A tryptophan sits on one of this target's helices, with a tyrosine beside it and a second tryptophan two turns along. Around that aromatic patch lie a leucine on a neighbouring helix and loops carrying polar and charged side chains. The protein is a bacterial HAD family hydrolase, and our binder is a helical minibinder of 83 residues. Every structure and every effect on binding here is computed, and none is measured.

Here is the target: MSEQHETYDRITTVIFDMDGTLIEHTWQLTTICEALFARFADKLAPLTADEFFDCYWDKSYDMWHMMVDQVIDGNTAAQYAYANTLRALGHDPGLAGPMLDYWVELVLQEAVPFDDTYDVLKAIRQKYTTGILTNGYIHLQRQKIEKYGFAACVDFTIISEESGYHKPDRRVFEHALALAGRPAPEEVLFVGDNLDTDISGALGAGLVPVLIDTKDRAEPPEGVLEISTLAELLQLLKVESVDRNLRSEASSDAERSRI

And here is the starting binder: MIEKYIEELIEAAKNGRAQEVALEKRDEIIRAFGPQNAEEAYEDLMDFIKDFEDEGDTSEEAIEEFAEKLAKIVFKYLLASYM

Structure prediction before any mutation:
Amino acid sequence: MSEQHETYDRITTVIFDMDGTLIEHTWQLTTICEALFARFADKLAPLTADEFFDCYWDKSYDMWHMMVDQVIDGNTAAQYAYANTLRALGHDPGLAGPMLDYWVELVLQEAVPFDDTYDVLKAIRQKYTTGILTNGYIHLQRQKIEKYGFAACVDFTIISEESGYHKPDRRVFEHALALAGRPAPEEVLFVGDNLDTDISGALGAGLVPVLIDTKDRAEPPEGVLEISTLAELLQLLKVESVDRNLRSEASSDAERSRI
Amino acid sequence: MIEKYIEELIEAAKNGRAQEVALEKRDEIIRAFGPQNAEEAYEDLMDFIKDFEDEGDTSEEAIEEFAEKLAKIVFKYLLASYM
């Protein structure tokens, strides 16, 4: 038995990042931006998408700072970014709401769970307290959670804006610990795909991180386990898959057929 | 993490070496953007750097403009990953 296996024997709680961990994003920013602009092109003439978004990123920078400083919430910041862009370019700021709504729709269309997400969440929750801790603003992340029914799959969810703190800030991990019933931090596994927000954040809060790296691009810190799929967690935590029961029956049928 | 690479690219641009540095540090830069859109971010960054260095202007004013525009590209993809 390796030291890694003994380390994981003490785990009582498993917390998951969402984007890149439970759901895969297949979109490109330029494609989404072009689709958004095209939807409103008649009302934005004679602007090009490049002209609009060059201004938009500049206005978004100001709003992002106000949101991080907690002067405004994320939905207000997002709406003002569009409205200020429209005003600066001589167009109707009333388009801000519809444009933000369509942006959200486009992002949601391009986010899908990994093949093993639901089976792994179901299996782990049978033996562990489970949660989701995701960075992002409430409106978008809540719609992702609702679309994929994740609230029914885990014991709690935290969207960073609800907490007022974002990964890697230790305080958002402390909020997650409170919702998990205040386990010792070393009893909590944190599964995420981002080396800074997830892995460094979990380490800084005293949690046990696991890096999920579906694209084989990361080099995890020394002592941090890397996995390629969520299903590898079942072996790590010695949890029997619900899929294993079905595969067991299918394997038995296949064995009889070959004889 | 990305700030370190921004600073290195700005310094390299003073001598027309920003493309060279960005290529040498491709994997580090992609990791610094995070897992979402990181390849797209790197390609956009490389296209910008190539266009800048093809012009051949390494004056202080050109480098200041390079730094400002580089920072905007980086912010665009960091924001997109959050929202």

The tryptophan is the target's W57, and the binder lays its fourth helix across it. Each mutant is made from the best design so far, which we call the baseline, and is compared with it.

We begin in the binder's second helix, with R31E. The arginine only grazes the target's L195, R217, A218 and E219. With the charge reversed, predicted affinity stays about the same. The glutamate rests against L195 and A218 and hydrogen bonds to the backbone of E219, but these contacts bring no clear advantage, and we keep the arginine.

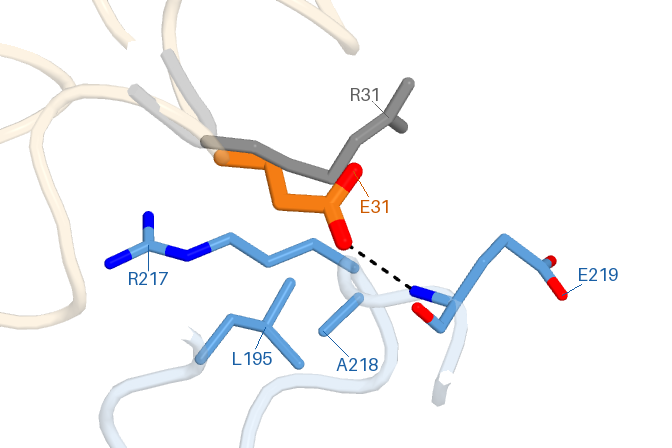
R31E beside target L195, R217, A218 and E219, with the old side chain gray, the new one orange and target residues blue. The close-ups each come from a single predicted structure, whose polar contacts are dashed; a bond that most other predictions lack is treated as absent in the text.

E39D shortens a glutamate in the third helix that leans on the target's R217 and forms a salt bridge with it. Computed binding holds steady. Aspartate gives up the packing and keeps the salt bridge, which suggests that the extra carbon adds little. The baseline is unchanged.

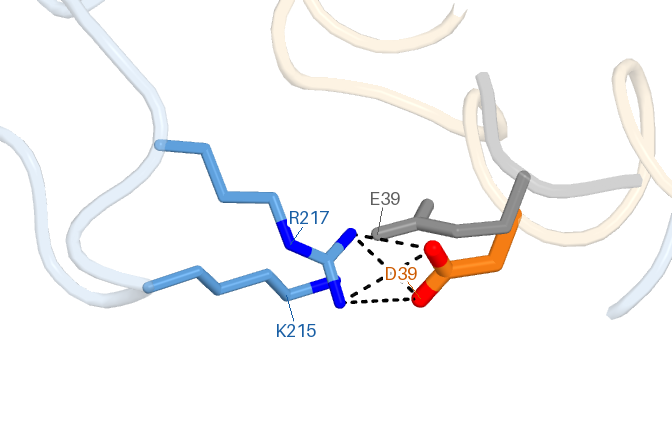
E39D, with target K215 and R217.

On the fourth helix, K72Y replaces a lysine that just brushes the target's D58. The mutant is about as good a predicted binder as the baseline. Tyrosine hydrogen bonds to the target's D54 and lies against W57, and the contacts do not explain why that earns nothing. Lysine stays.

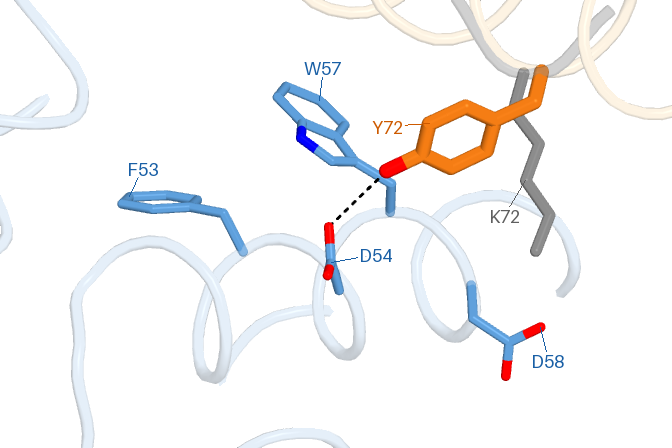
K72Y, with target F53, D54, W57 and D58.

Two turns along, L79F changes a leucine that touches the target's W57 and W64. Predicted affinity increases. The phenylalanine meets Y56, S60 and W64, and its broad, flat ring probably fills this aromatic surface more completely than a branched side chain does. We carry F79 forward in the new baseline.

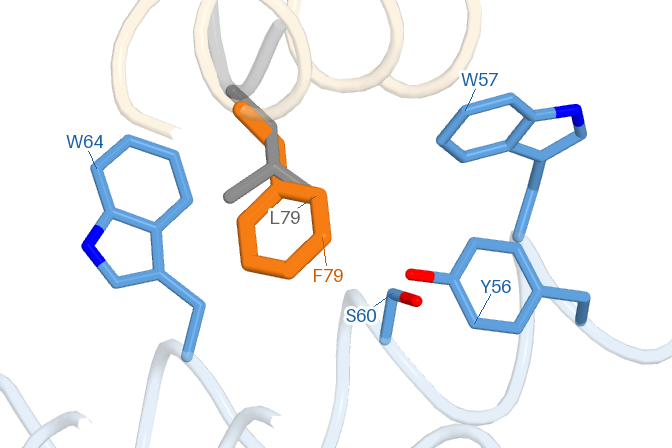
L79F among target Y56, W57, S60 and W64.

P35S takes us to the loop before the binder's third helix, where proline makes only glancing contact with the target's D19, G20 and D193. There is little change in computed binding. Serine hydrogen bonds to D193 and to the backbone of D19, but such bonds may merely replace those the same groups make with water. We keep the proline.

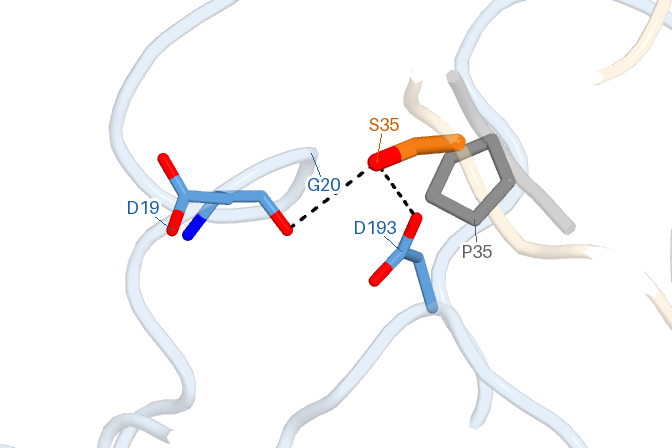
P35S, with target D19, G20 and D193.

Back on the fourth helix, K72N swaps the lysine, here skimming the target's D58 and Y61, for a shorter, neutral side chain. Predicted affinity is essentially unchanged. Asparagine finds no lasting partner on the target. Since lysine, tyrosine and asparagine all fare alike, this position seems to contribute little, and the baseline stands.

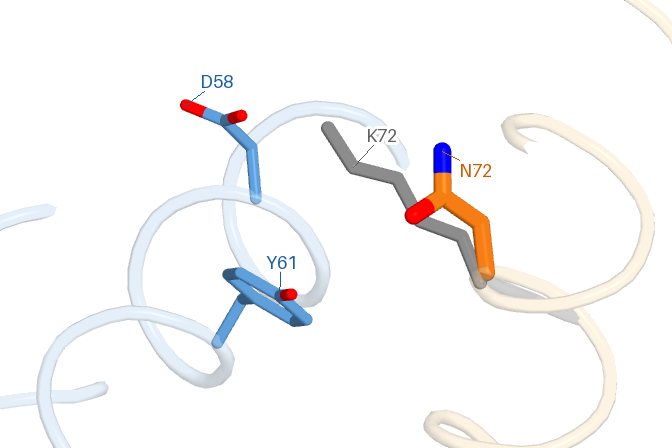
K72N, with target D58 and Y61.

F79M puts a flexible chain in place of the ring that sits against the target's Y56, S60 and W64. Computed binding goes down. Methionine reaches Y56 and W57 but no longer presses on S60 or W64. Being hydrophobic is apparently only part of the job, with the ring's size and shape supplying the rest. F79 remains.

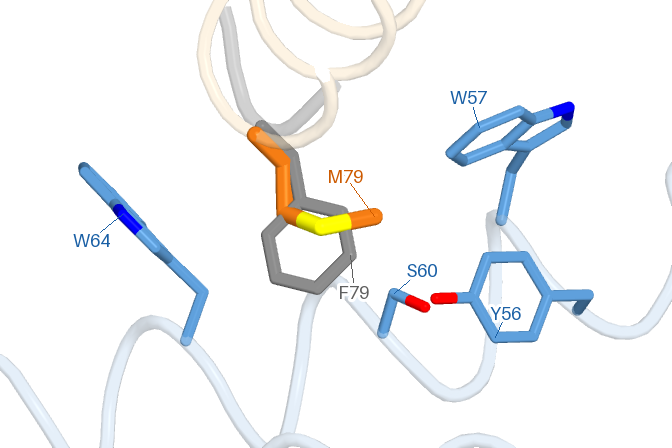
F79M among target Y56, W57, S60 and W64.

In the binder's loop, Q36T replaces a glutamine that both touches and hydrogen bonds to the target's H25. The result is a comparable predicted binder. Threonine loses the hydrogen bond and nestles against H25 and W27, so one kind of contact may be offsetting the other. The substitution is not carried forward.

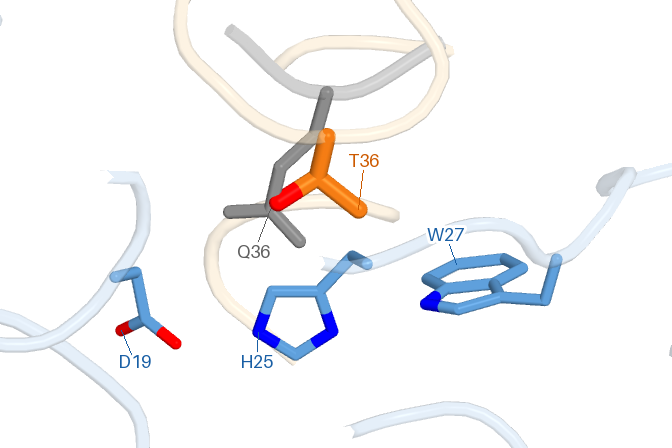
Q36T, with target D19, H25 and W27.

Now consider E40T, in the third helix. The glutamate lies along the target's Q28 and L29, and it hydrogen bonds to the backbone of L29 and T30 and to the T30 side chain. Predicted affinity decreases. Threonine manages only a hydrogen bond to Q28, and the binder's Q36 loses its bond to the target's H25. A carboxylate suits the exposed backbone amides near the start of a helix, and threonine is probably too short to reach them. We keep E40.

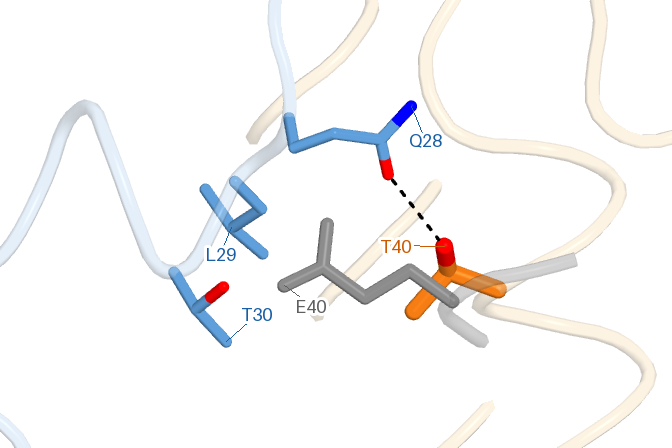
E40T, with target Q28, L29 and T30.

E40I exchanges that same glutamate, with its bonds to the target's L29 and T30, for a hydrophobic side chain. This mutant is a poorer predicted binder. Isoleucine touches Q28, but its side chain cannot hydrogen bond, and packing alone does not seem to cover the loss. The baseline stays.

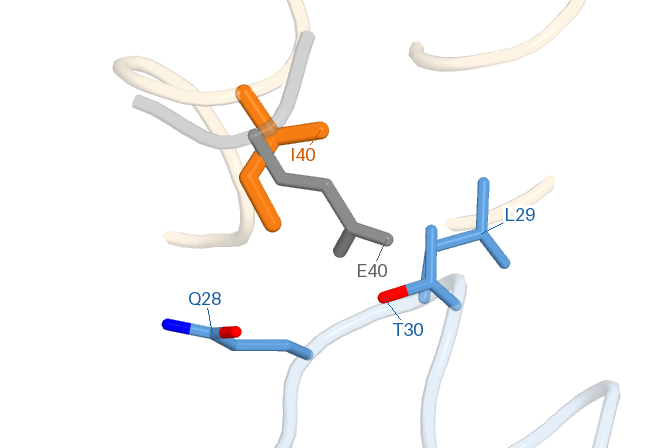
E40I beside target Q28, L29 and T30.

With F79S, a small polar residue replaces the phenylalanine that contacts the target's Y56, S60 and W64. Predicted affinity decreases. Serine scarcely reaches W57. Further along, the binder's Y82 loses its packing against the target's M67 and Y137, and the binder's M83 comes away from the target's A78. The ring, which we retain, may therefore help seat the whole end of the helix.

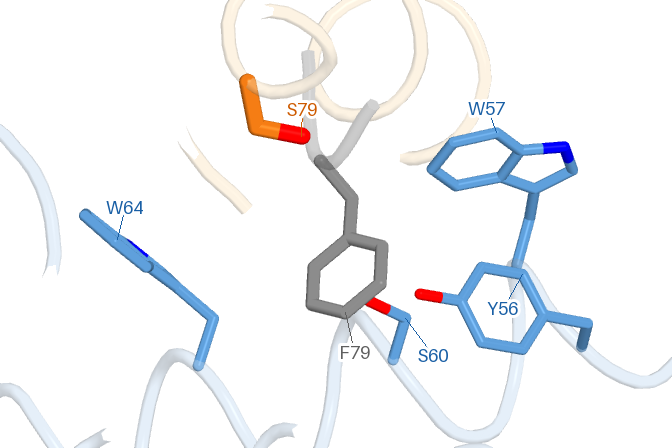
F79S among target Y56, W57, S60 and W64.

E39D now comes up on the baseline that carries F79, where the glutamate still rests on the target's R217 and pairs with its charge. Computed binding again stays level. Aspartate preserves the salt bridge, and although the binder's Q36 drops its hydrogen bond to the target's H25, there is no evident cost. Either acid seems to serve, and glutamate stays.

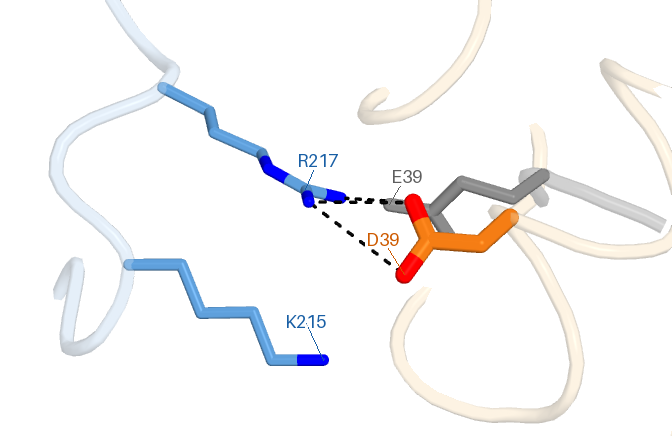
E39D beside target K215 and R217.

A80L enlarges an alanine in the fourth helix that sits against the target's L29. Computed binding goes down sharply. The leucine actually touches more of the target, adding W57 and W103 to L29, so the contact list alone would mislead us. The likely explanation is that space is tight, and the added bulk keeps the helix from settling. We keep the alanine.

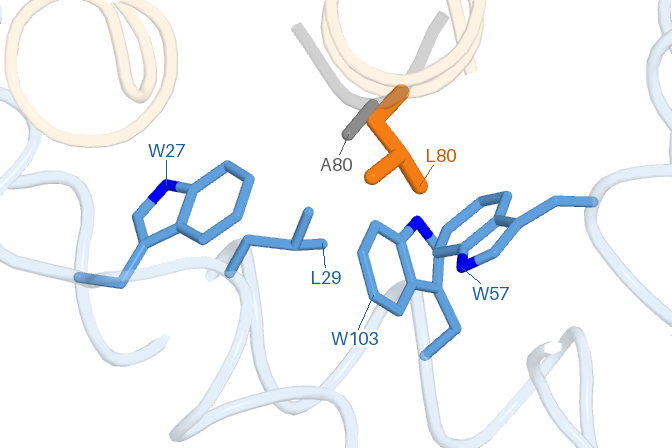
A80L among target W27, L29, W57 and W103.

At the binder's C terminus, M83S replaces a methionine that lies against the target's A78, W103 and Y137. The mutant is a far poorer predicted binder. Serine still touches Y137, and its backbone hydrogen bonds to W103 and Y137, but the packing with A78 and W103 is gone. So is the backbone hydrogen bond between the binder's Y82 and the target's Y137. This spot probably needs filling by a long nonpolar side chain, and M83 stays.

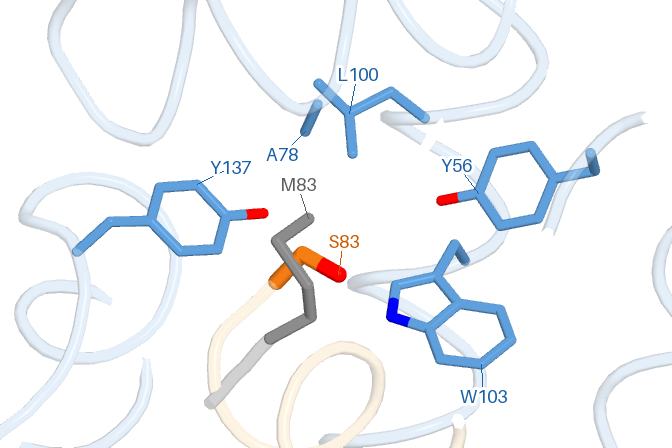
M83S, with target Y56, A78, L100, W103 and Y137.

K76Y puts a ring on the fourth helix where a lysine stretches across the target's L29 and W57. Predicted affinity decreases. Tyrosine keeps both partners and adds C33, so the contacts offer no clear explanation. Perhaps the slender, flexible lysine fits more easily, or perhaps its charge matters. The baseline keeps K76.

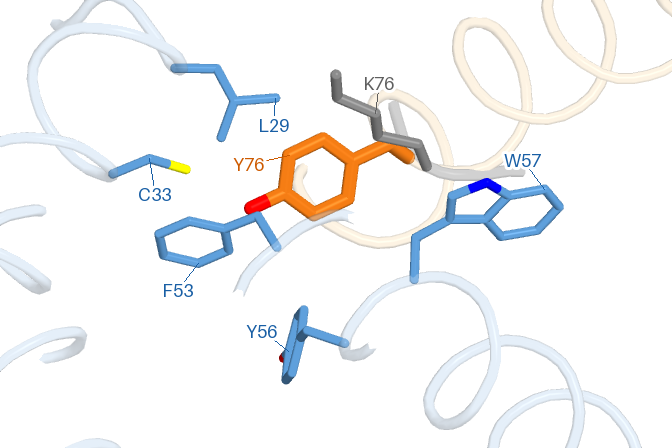
K76Y, with target L29, C33, F53, Y56 and W57.

E40V returns us to the glutamate that lies along the target's Q28 and L29 and bonds to L29 and T30. Computed binding goes down. Valine hardly reaches Q28 and makes none of those bonds. Threonine, isoleucine and valine all lose the same hydrogen bonds, which is the likely cause, although all three also branch at the beta carbon, which helices tend to dislike. E40 remains.

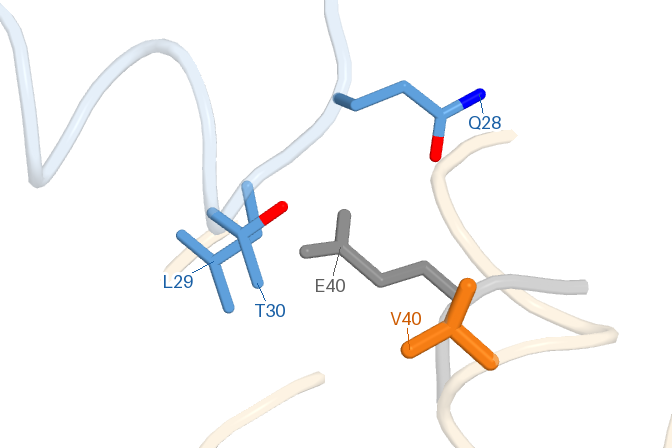
E40V near target Q28, L29 and T30.

In the binder's loop, N37L replaces an asparagine that touches the target's W27 and hydrogen bonds to the backbone of L29. The mutant is a better predicted binder. Leucine gives up that bond and fits against W27, Q28 and L29, while the binder's A80 gains contact with the target's W103. A nonpolar side chain of similar size probably suits the tryptophan and leucine here better than an amide does. L37 joins the baseline.

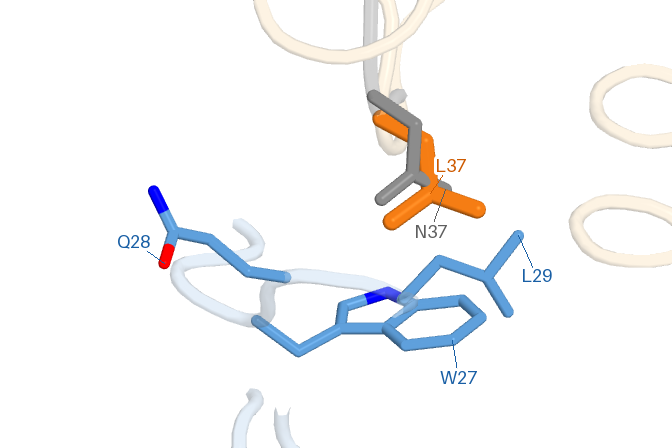
N37L, with target W27, Q28 and L29.

That leaves us with the best design overall, which carries L79F and N37L. It is a far better predicted binder than the starting design, and its interface is modelled with confidence.

Here is its sequence: MIEKYIEELIEAAKNGRAQEVALEKRDEIIRAFGPQLAEEAYEDLMDFIKDFEDEGDTSEEAIEEFAEKLAKIVFKYLFASYM

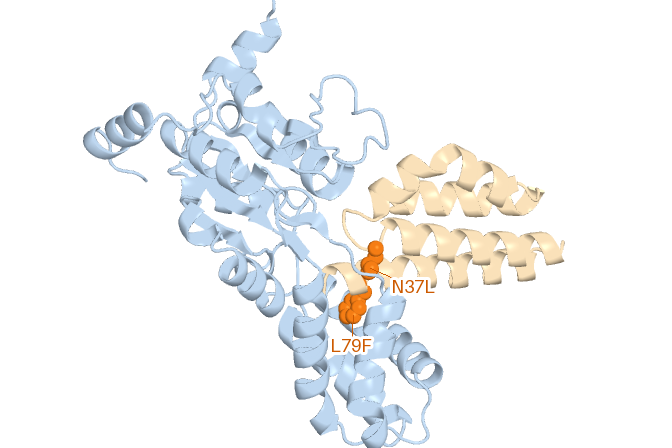
The whole final complex, with the target pale blue, the binder pale orange and the side chains of binder L37 and F79 as orange spheres.

So what does this target want from a binder? The predictions favor a fourth helix fitted closely to its aromatic surface. That means an aromatic ring at binder position 79 against the target's Y56, W57, S60 and W64, a small alanine at 80 against L29, and a long nonpolar methionine at 83 against A78 and Y137. Lysine is preferred to tyrosine at 76. The binder's F75 and Y82 also lie in this interface, though no mutant tests them.

Around the target's W27 to T30, the predictions favor leucine at binder position 37 for packing, and glutamate at 40 to reach the backbone. Binder positions 31, 35, 36, 39 and 72 tolerate the substitutions tried, and new hydrogen bonds there bring no clear predicted gain. What the predictions tell us to avoid is removing the ring at 79, adding bulk at 80, shrinking 83 to a small polar residue, or trading the carboxylate at 40 for a short, branched side chain.